# Fitting an antibody Fv to a bacterial DUF503 protein

This site poses a mixed chemical problem: exposed strands carry nonpolar side chains among charged and polar ones, so a binder must cover the former without stranding the latter. The target is a bacterial DUF503 domain-containing protein. All structures and binding outcomes here are computed, not measured.

Target: MFFTVVEFELGIPGSKTLKDKRKVVLSVITRLKSRYNIAIAEERKDERAERARFYFVTLNSSERELDSTLSKIEDYLSNLPNAVLLSYQRESMLIEEF

Starting Fv: VH: EVQLVESGGGLVQPGGSLRLSCAASEIIKSHFFDRWVRQAPGKGLEWVSDIFGNGEALYADSVKGRFSISRDNSKNTMYLQMSDLRAEDTAVYYCARIRYSFNRPTDVWGQGTTVTVSS VL: DIQMTQSPASLSASVGDRVTISCQASQDIKDYVNWYQHKPGRAPKLLIFDTNKLHTGVPSRFSGSGSGTHFTLTISSLQPEDIATYYCLQYYQMLVTFGGGTKVEIK

Predicted structure:
Amino acid sequence: MFFTVVEFELGIPGSKTLKDKRKVVLSVITRLKSRYNIAIAEERKDERAERARFYFVTLNSSERELDSTLSKIEDYLSNLPNAVLLSYQRESMLIEEF
Amino acid sequence: EVQLVESGGGLVQPGGSLRLSCAASEIIKSHFFDRWVRQAPGKGLEWVSDIFGNGEALYADSVKGRFSISRDNSKNTMYLQMSDLRAEDTAVYYCARIRYSFNRPTDVWGQGTTVTVSS
Amino acid sequence: DIQMTQSPASLSASVGDRVTISCQASQDIKDYVNWYQHKPGRAPKLLIFDTNKLHTGVPSRFSGSGSGTHFTLTISSLQPEDIATYYCLQYYQMLVTFGGGTKVEIK
Repeated sequence: MFFTVVEFELGIPGSKTLKDKRKVVLSVITRLKSRYNIAIAEERKDERAERARFYFVTLNSSERELDSTLSKIEDYLSNLPNAVLLSYQRESMLIEEF
Repeated sequence: EVQLVESGGGLVQPGGSLRLSCAASEIIKSHFFDRWVRQAPGKGLEWVSDIFGNGEALYADSVKGRFSISRDNSKNTMYLQMSDLRAEDTAVYYCARIRYSFNRPTDVWGQGTTVTVSS
Repeated sequence: DIQMTQSPASLSASVGDRVTISCQASQDIKDYVNWYQHKPGRAPKLLIFDTNKLHTGVPSRFSGSGSGTHFTLTISSLQPEDIATYYCLQYYQMLVTFGGGTKVEIK
């Protein structure tokens, strides 16, 4: 079983309020959850209207499928019409087997 | 490790144009963005422009409308096209490649190229 | 636009001294401050990110603190190779701003 945590950050140049930011954040979270087997959360400490930080986790029995999913998510994020991708970084998570 | 090398600096008259290049040793990835920063003689560092993976750009007010940042991914090179140059644009220009991170940012700079605007 | 005011503009200290550099933001920027070292003839180098996090390869004598509008960079024991100009940078906004710099010299 293959498991990874991804952190990513979006810049939202047109966002002037936390309300503007929240519209973009909810759209991204909703789209990703509807298309991929992930658990995702926004970092709540980041109160900037122009920035949003996220973590998501995913798992797959196939490493190839996991890598494909992570690449598709990065491609989607890098082509957003109303945001720019500032970070997309995989965190290694070790799970010991019995 | 990525290495960045600026070029294209030189002497130019006010109102002139110049294109700076920033060549990278590695391909541009979508989660990196590129930055120009300048330092005028006797002054501190000043942010000039950013370009992101989707091609969007931001500019400092002092250069907006006169400077244009771009990238050529096939050459691993970004550019700063400078037009309507003024004396206050005289500076060493640095390029940087940046990825923000919660724990391990990438922040790599070139050695700089000098632009002198003099009549 | 967010302004970053550094103080002092310059300082001289002896090897082994504790050095503190201040940066004041024109508004609350939480902890979105980076510190850079710029040595003559060299590329700028990231030292501290997010106010207090040490960048890879930076000596442990460097540290950062602060929050909101007031931030500091501290060198616990100044070394000869620390001669440089130090800059704070806010990245709370997409339009980033450097402080004016603090030039550090050895007596």

Numbering runs sequentially along each chain. Binder residues are marked VH or VL; unmarked residues are the target's. Each step modifies the parent, the best design so far.

## Step 1

VH changes S to L at position 101 and R to G at 104, removing a hydrogen bond to Q89 and a salt bridge to E91. Against the parent, the variant loses heavily on predicted affinity. No reliable pose emerges, perhaps because neither replacement side chain can pair with these polar partners.

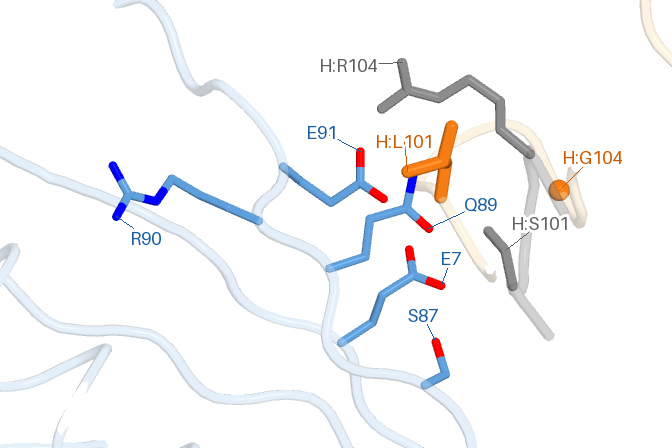
VH L101 and G104 overlaid on the parent's pose near Q89 and E91, with old side chains gray, new ones orange and target residues blue. These views use one predicted model apiece and draw its polar contacts as dashes; the description keeps to bonds found in a majority of the models.

## Step 2

VH changes Y to V at position 100 and S to L at 101; VL changes M to L at 94. VH Y100 packs against R51 and L86, pairing backbones with the latter; VH S101 bonds Q89; VL M94 touches G11, E50, R51 and L86.

The modelled interaction loses strength against the parent. VH V100 meets S87, VH L101 has no stable partner, and VL L94 trades R51 for P13. The pose shifts, loosening VH S30 and VH H31, which may explain the loss.

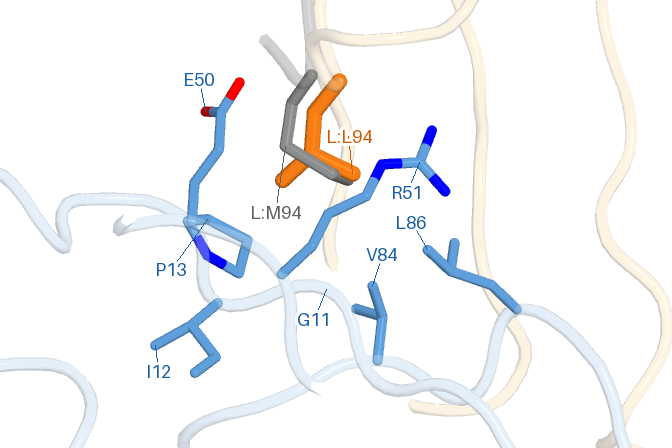
VL M to L at 94, near G11, P13, E50 and L86.

## Step 3

VH changes F to L at position 52 and R to K at 99; VL changes Q to R at 93. The originals respectively cover V84 and L86, touch S87, and bond R51 through the backbone. These substitutions make predicted binding much worse, with no dependable pose. Leucine may cover the nonpolar patch less fully.

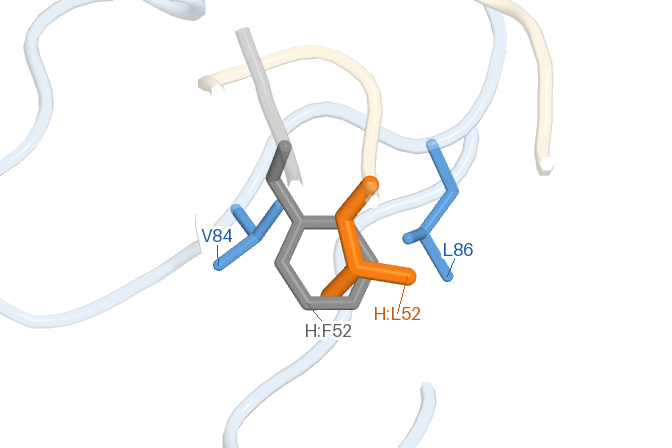
VH F to L at 52, beside V84 and L86.

## Step 4

VH changes S to T at position 101 and R to Y at 104, the partners of Q89 and E91. VL changes Y to N at 32 and Y to Q at 92; both tyrosines flank R48, and VL Y32 bonds D46. The variant falls far behind on predicted affinity. Its placement is uncertain; losing both rings and a salt bridge plausibly contributes.

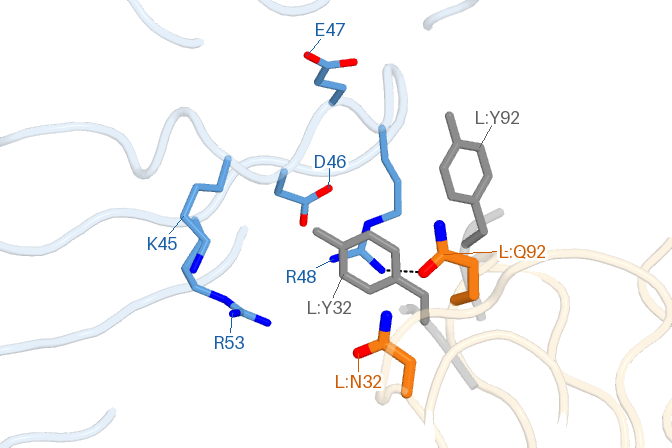
VL Y to N at 32 and Y to Q at 92, near D46 and R48.

## Step 5

VH changes S to N at position 30, F to M at 52 and S to Y at 101. The serines bond E74 and Q89; the ring covers V84 and L86. The computed interaction weakens sharply, leaving no trustworthy pose. Larger residues may crowd the serine sites.

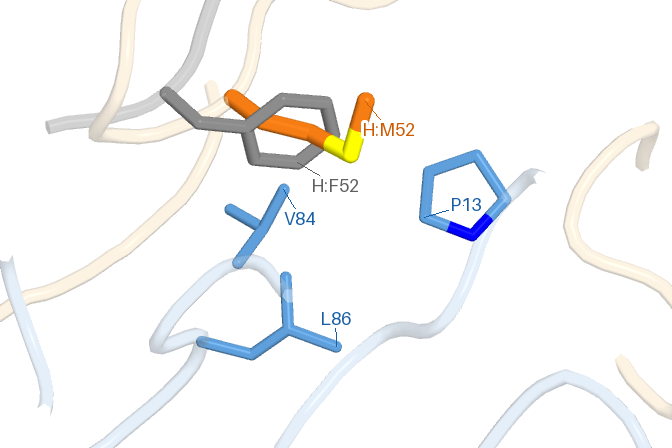
VH F to M at 52, near P13, V84 and L86.

## Step 6

VH changes H to Y at position 31 and Y to F at 100; VL changes Y to K at 32. VH H31 bonds E74 and touches L85, S87 and Y88; VH Y100 contacts R51 and L86; VL Y32 contacts D46 and R48. Predicted binding becomes much worse. Without a credible pose, the cause stays open.

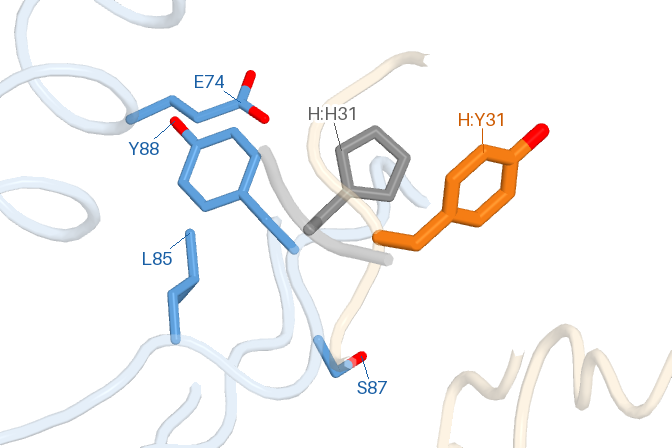
VH H to Y at 31, overlaid on the parent's pose near E74 and Y88.

## Step 7

VH changes F to Y at position 33 and Y to N at 100; VL changes Y to N at 91. VH F33 touches L86, VH Y100 contacts R51 and L86, and VL Y91 bonds R48, R51 and R53.

The variant wins on predicted affinity and becomes the parent. VH Y33 retains L86, VH N100 only grazes L86 and S87, and VL N91 bonds R48 and R51. VL K30 gains a salt bridge to E47, while VH N54 and VH S101 lose hydrogen bonds. Smaller residues may let the loops reseat, though no substitution is isolated.

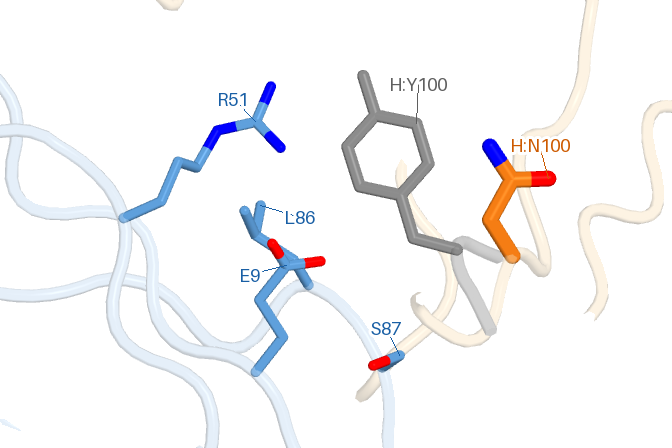
VH Y to N at 100, near R51, L86 and S87.

## Step 8

VH changes R to T at position 99, now without a stable contact. VL changes Y to L at 32, Y to P at 92 and M to L at 94. The tyrosines flank R48, VL Y32 bonds D46, and VL M94 touches G11, P13 and E50. The modelled interaction loses much of its strength and lacks a convincing pose. Proline may distort the loop as R48 loses its aromatic neighbours.

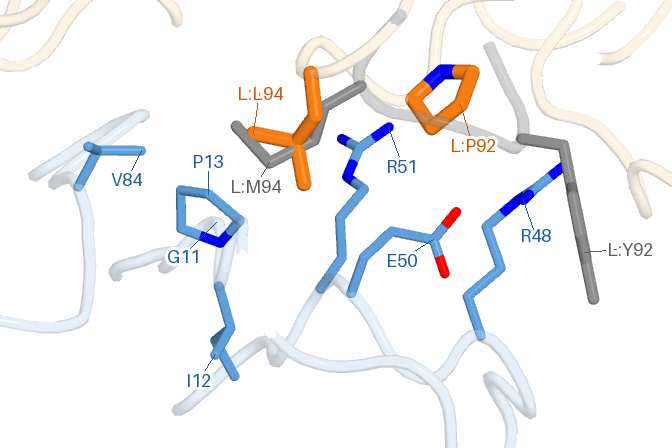
VL Y to P at 92 and M to L at 94, near P13, R48 and E50.

## Step 9

VH changes F to L at position 102, which covers E7, F8, E9, R53 and Y55. VL changes N to G at 91, which bonds R48 and R51. The pair makes predicted binding worse. VH L102 reaches only E7 and Q89; VL G91 keeps just the backbone bond to R48. Reduced coverage and the missing amide probably cost.

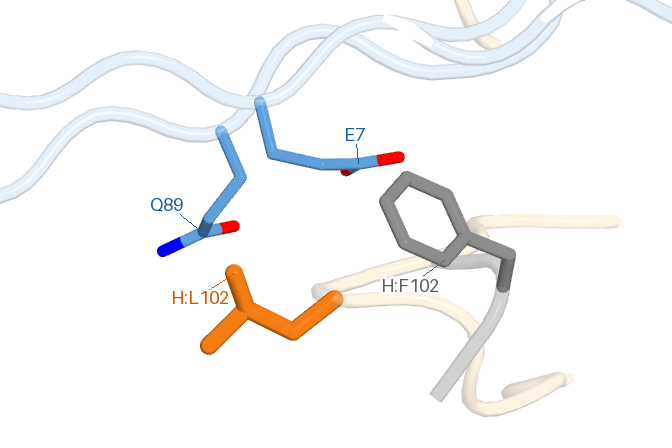
VH F to L at 102 near E7 and Q89, with the old binder overlaid on the new pose.

## Step 10

VH changes L to F at position 58 and N to F at 100; the originals brush P13 and the L86–S87 stretch, respectively. The variant loses badly on predicted affinity. VH F58 packs against P13, and VH F100 meets S87 and bonds Q89 through its backbone. However, the VH S30–E74 bond and VL K30–E47 bridge disappear, suggesting that added bulk disturbs distant contacts.

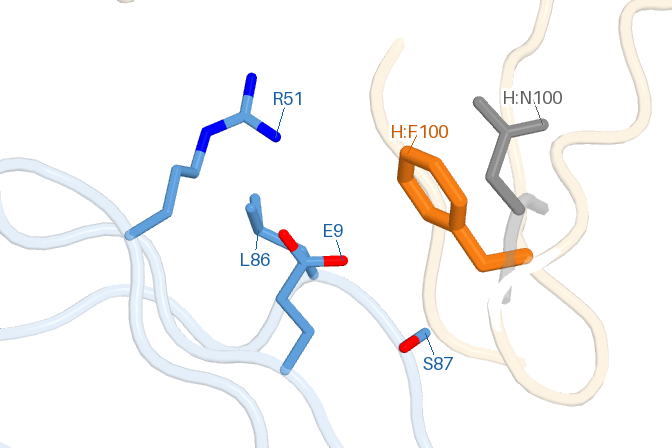
VH N to F at 100, near L86 and S87.

## Step 11

VH changes G to Q at position 53, which has no stable partner, and E to I at 56, which touches V84. The computed interaction gains strength, making this the parent. VH Q53 skims S78, VH I56 retains V84, VH L58 settles against P13, and VH N54 bonds the backbones of L80 and A83. Isoleucine plausibly suits this nonpolar patch better than a carboxylate.

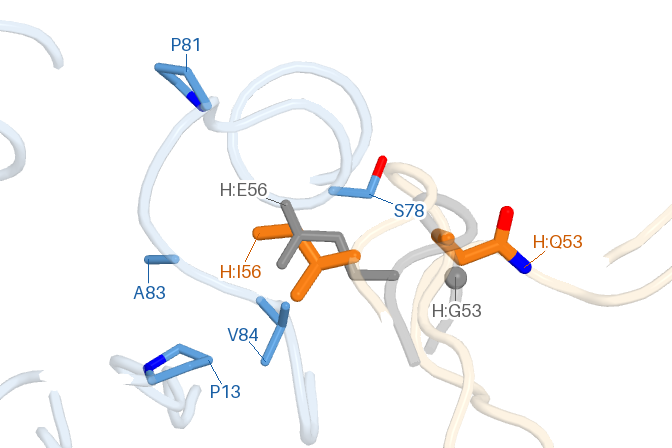
VH G to Q at 53 and E to I at 56, near S78 and V84.

## Step 12

VH changes D to M at position 34 and F to Y at 102; VL changes M to L at 94 and L to T at 95. VH F102 covers E7, F8, R53 and Y55; VL M94 touches G11, P13, E50, R51 and L86. The others lack stable contacts.

The substitutions improve predicted binding and carry forward. VH Y102 retains only E7, VL L94 releases L86, and VH M34 and VL T95 remain unengaged. VH N103 now bonds Q89 and VH Q53 packs against S78, but VL D50 loses its bridge to R53. These mixed changes do not explain the gain.

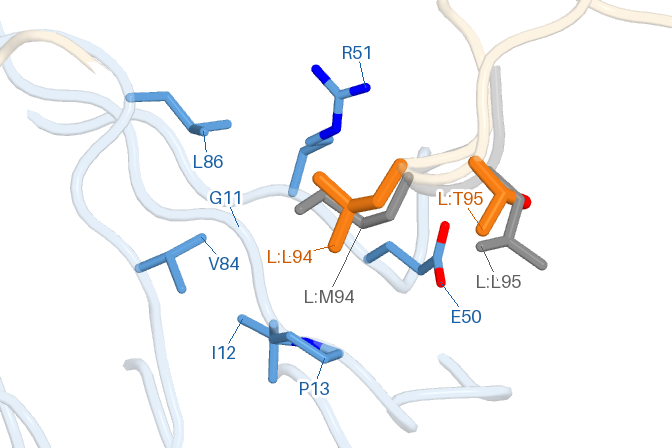
VL M to L at 94 and L to T at 95, near G11, P13 and E50.

## Step 13

VH changes S to P at position 30, S to L at 101 and N to K at 103. The first bonds E74, the others Q89. The variant loses on predicted affinity. VH P30 and VH L101 merely pack against those partners, and VH K103 disengages. Packing apparently cannot replace these hydrogen bonds.

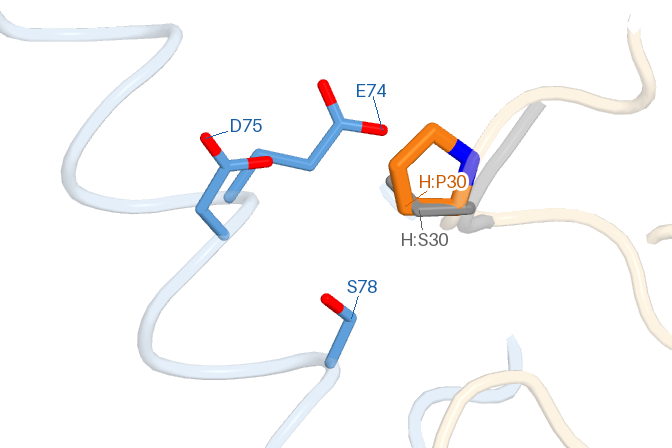
VH S to P at 30, near E74 and S78.

## Step 14

VH changes H to L at position 31 and R to K at 104; VL changes Y to F at 32. The originals pair with E74, E91 and D46, respectively. The modelled interaction weakens greatly. All those polar links vanish, although VH L31 packs against E74, L85 and Y88 and VL F32 keeps R48. VH N100 also loses its backbone pairing with L86. Unpartnered carboxylates are a likely cost.

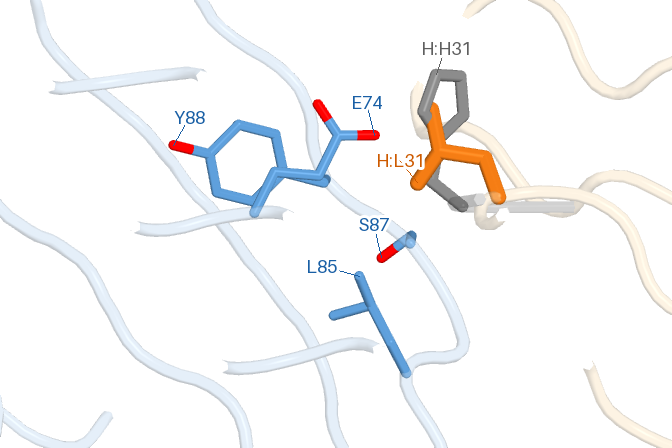
VH H to L at 31, near E74, L85 and Y88.

## Step 15

VH changes N to D at position 54 and Y to Q at 102; VL changes Y to W at 32 and L to F at 94. VH N54 bonds the L80 and A83 backbones, VH Y102 touches E7, VL Y32 contacts D46 and R48, and VL L94 sits by G11, P13, E50 and R51. Predicted binding becomes far worse, with no reliable pose. Aspartate cannot donate to backbone carbonyls, and larger rings may crowd the interface.

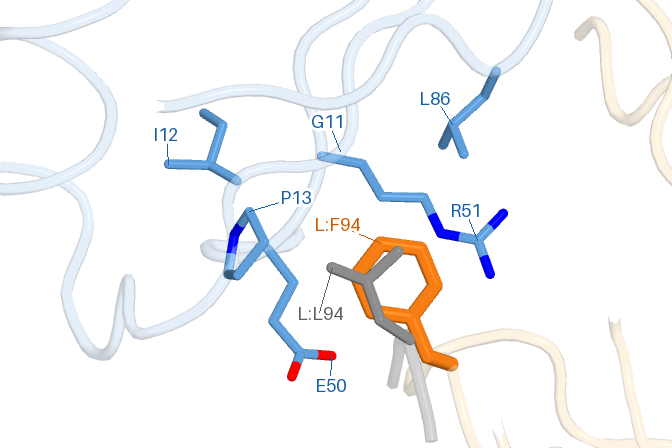
VL L to F at 94, near G11, P13 and E50.

## Step 16

VH changes F to L at position 52 and S to F at 101; VL changes Y to D at 92. The originals cover V84 and L86, bond Q89, and flank R48, respectively. The variant trails far behind on predicted affinity and cannot be placed with confidence. Lost aromatic packing and bulk beside Q89 could both contribute.

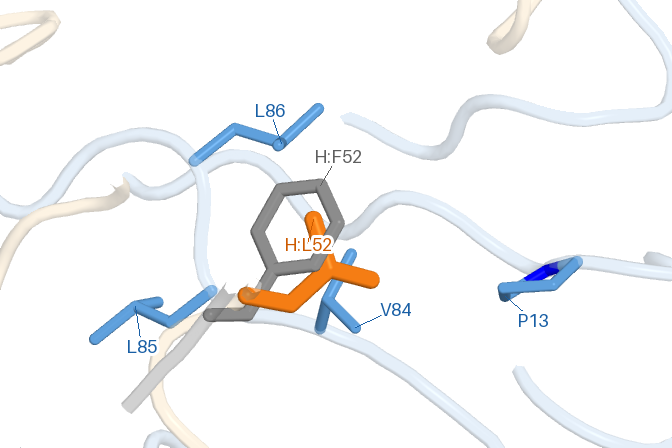
VH F to L at 52, overlaid on the parent's pose near V84 and L86.

## What this target wants

The best design comes from step 12 and includes the substitutions of steps 7 and 11. It has a confidently modelled interface and far better predicted binding than the start.

Final Fv: VH: EVQLVESGGGLVQPGGSLRLSCAASEIIKSHFYMRWVRQAPGKGLEWVSDIFQNGIALYADSVKGRFSISRDNSKNTMYLQMSDLRAEDTAVYYCARIRNSYNRPTDVWGQGTTVTVSS VL: DIQMTQSPASLSASVGDRVTISCQASQDIKDYVNWYQHKPGRAPKLLIFDTNKLHTGVPSRFSGSGSGTHFTLTISSLQPEDIATYYCLQNYQLTVTFGGGTKVEIK

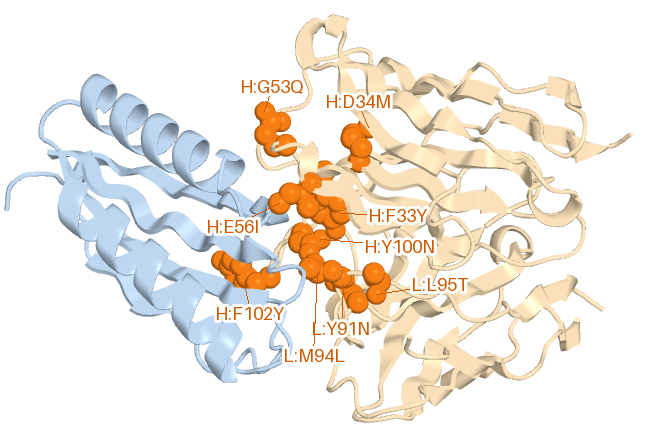
The final complex, with the target pale blue, the binder pale orange and changed side chains as orange spheres.

Because substitutions always came in groups, individual preferences are inferences. The predictions favor nonpolar cover for L86, V84 and P13: aromatic rings at VH 33 and 52, and aliphatic side chains at VH 56, VH 58 and VL 94. They also favor a ring at VH 102 against E7, and tyrosines at VL 32 and 92 around R48.

Around this packing, they favor matched polar partners: VH S30 and VH H31 for E74, VH S101 and VH N103 for Q89, VH R104 for E91, VL Y32 for D46 and VL K30 for E47. Compact asparagines suit VH 54, VH 100 and VL 91, bonding the L80–A83 loop, the L86 strand and R51, respectively.

The modelled losses argue against enlarging VH S101, removing the ring at VH 52, replacing VL Y32 or VH R104, and trading hydrogen bonds for nonpolar bulk.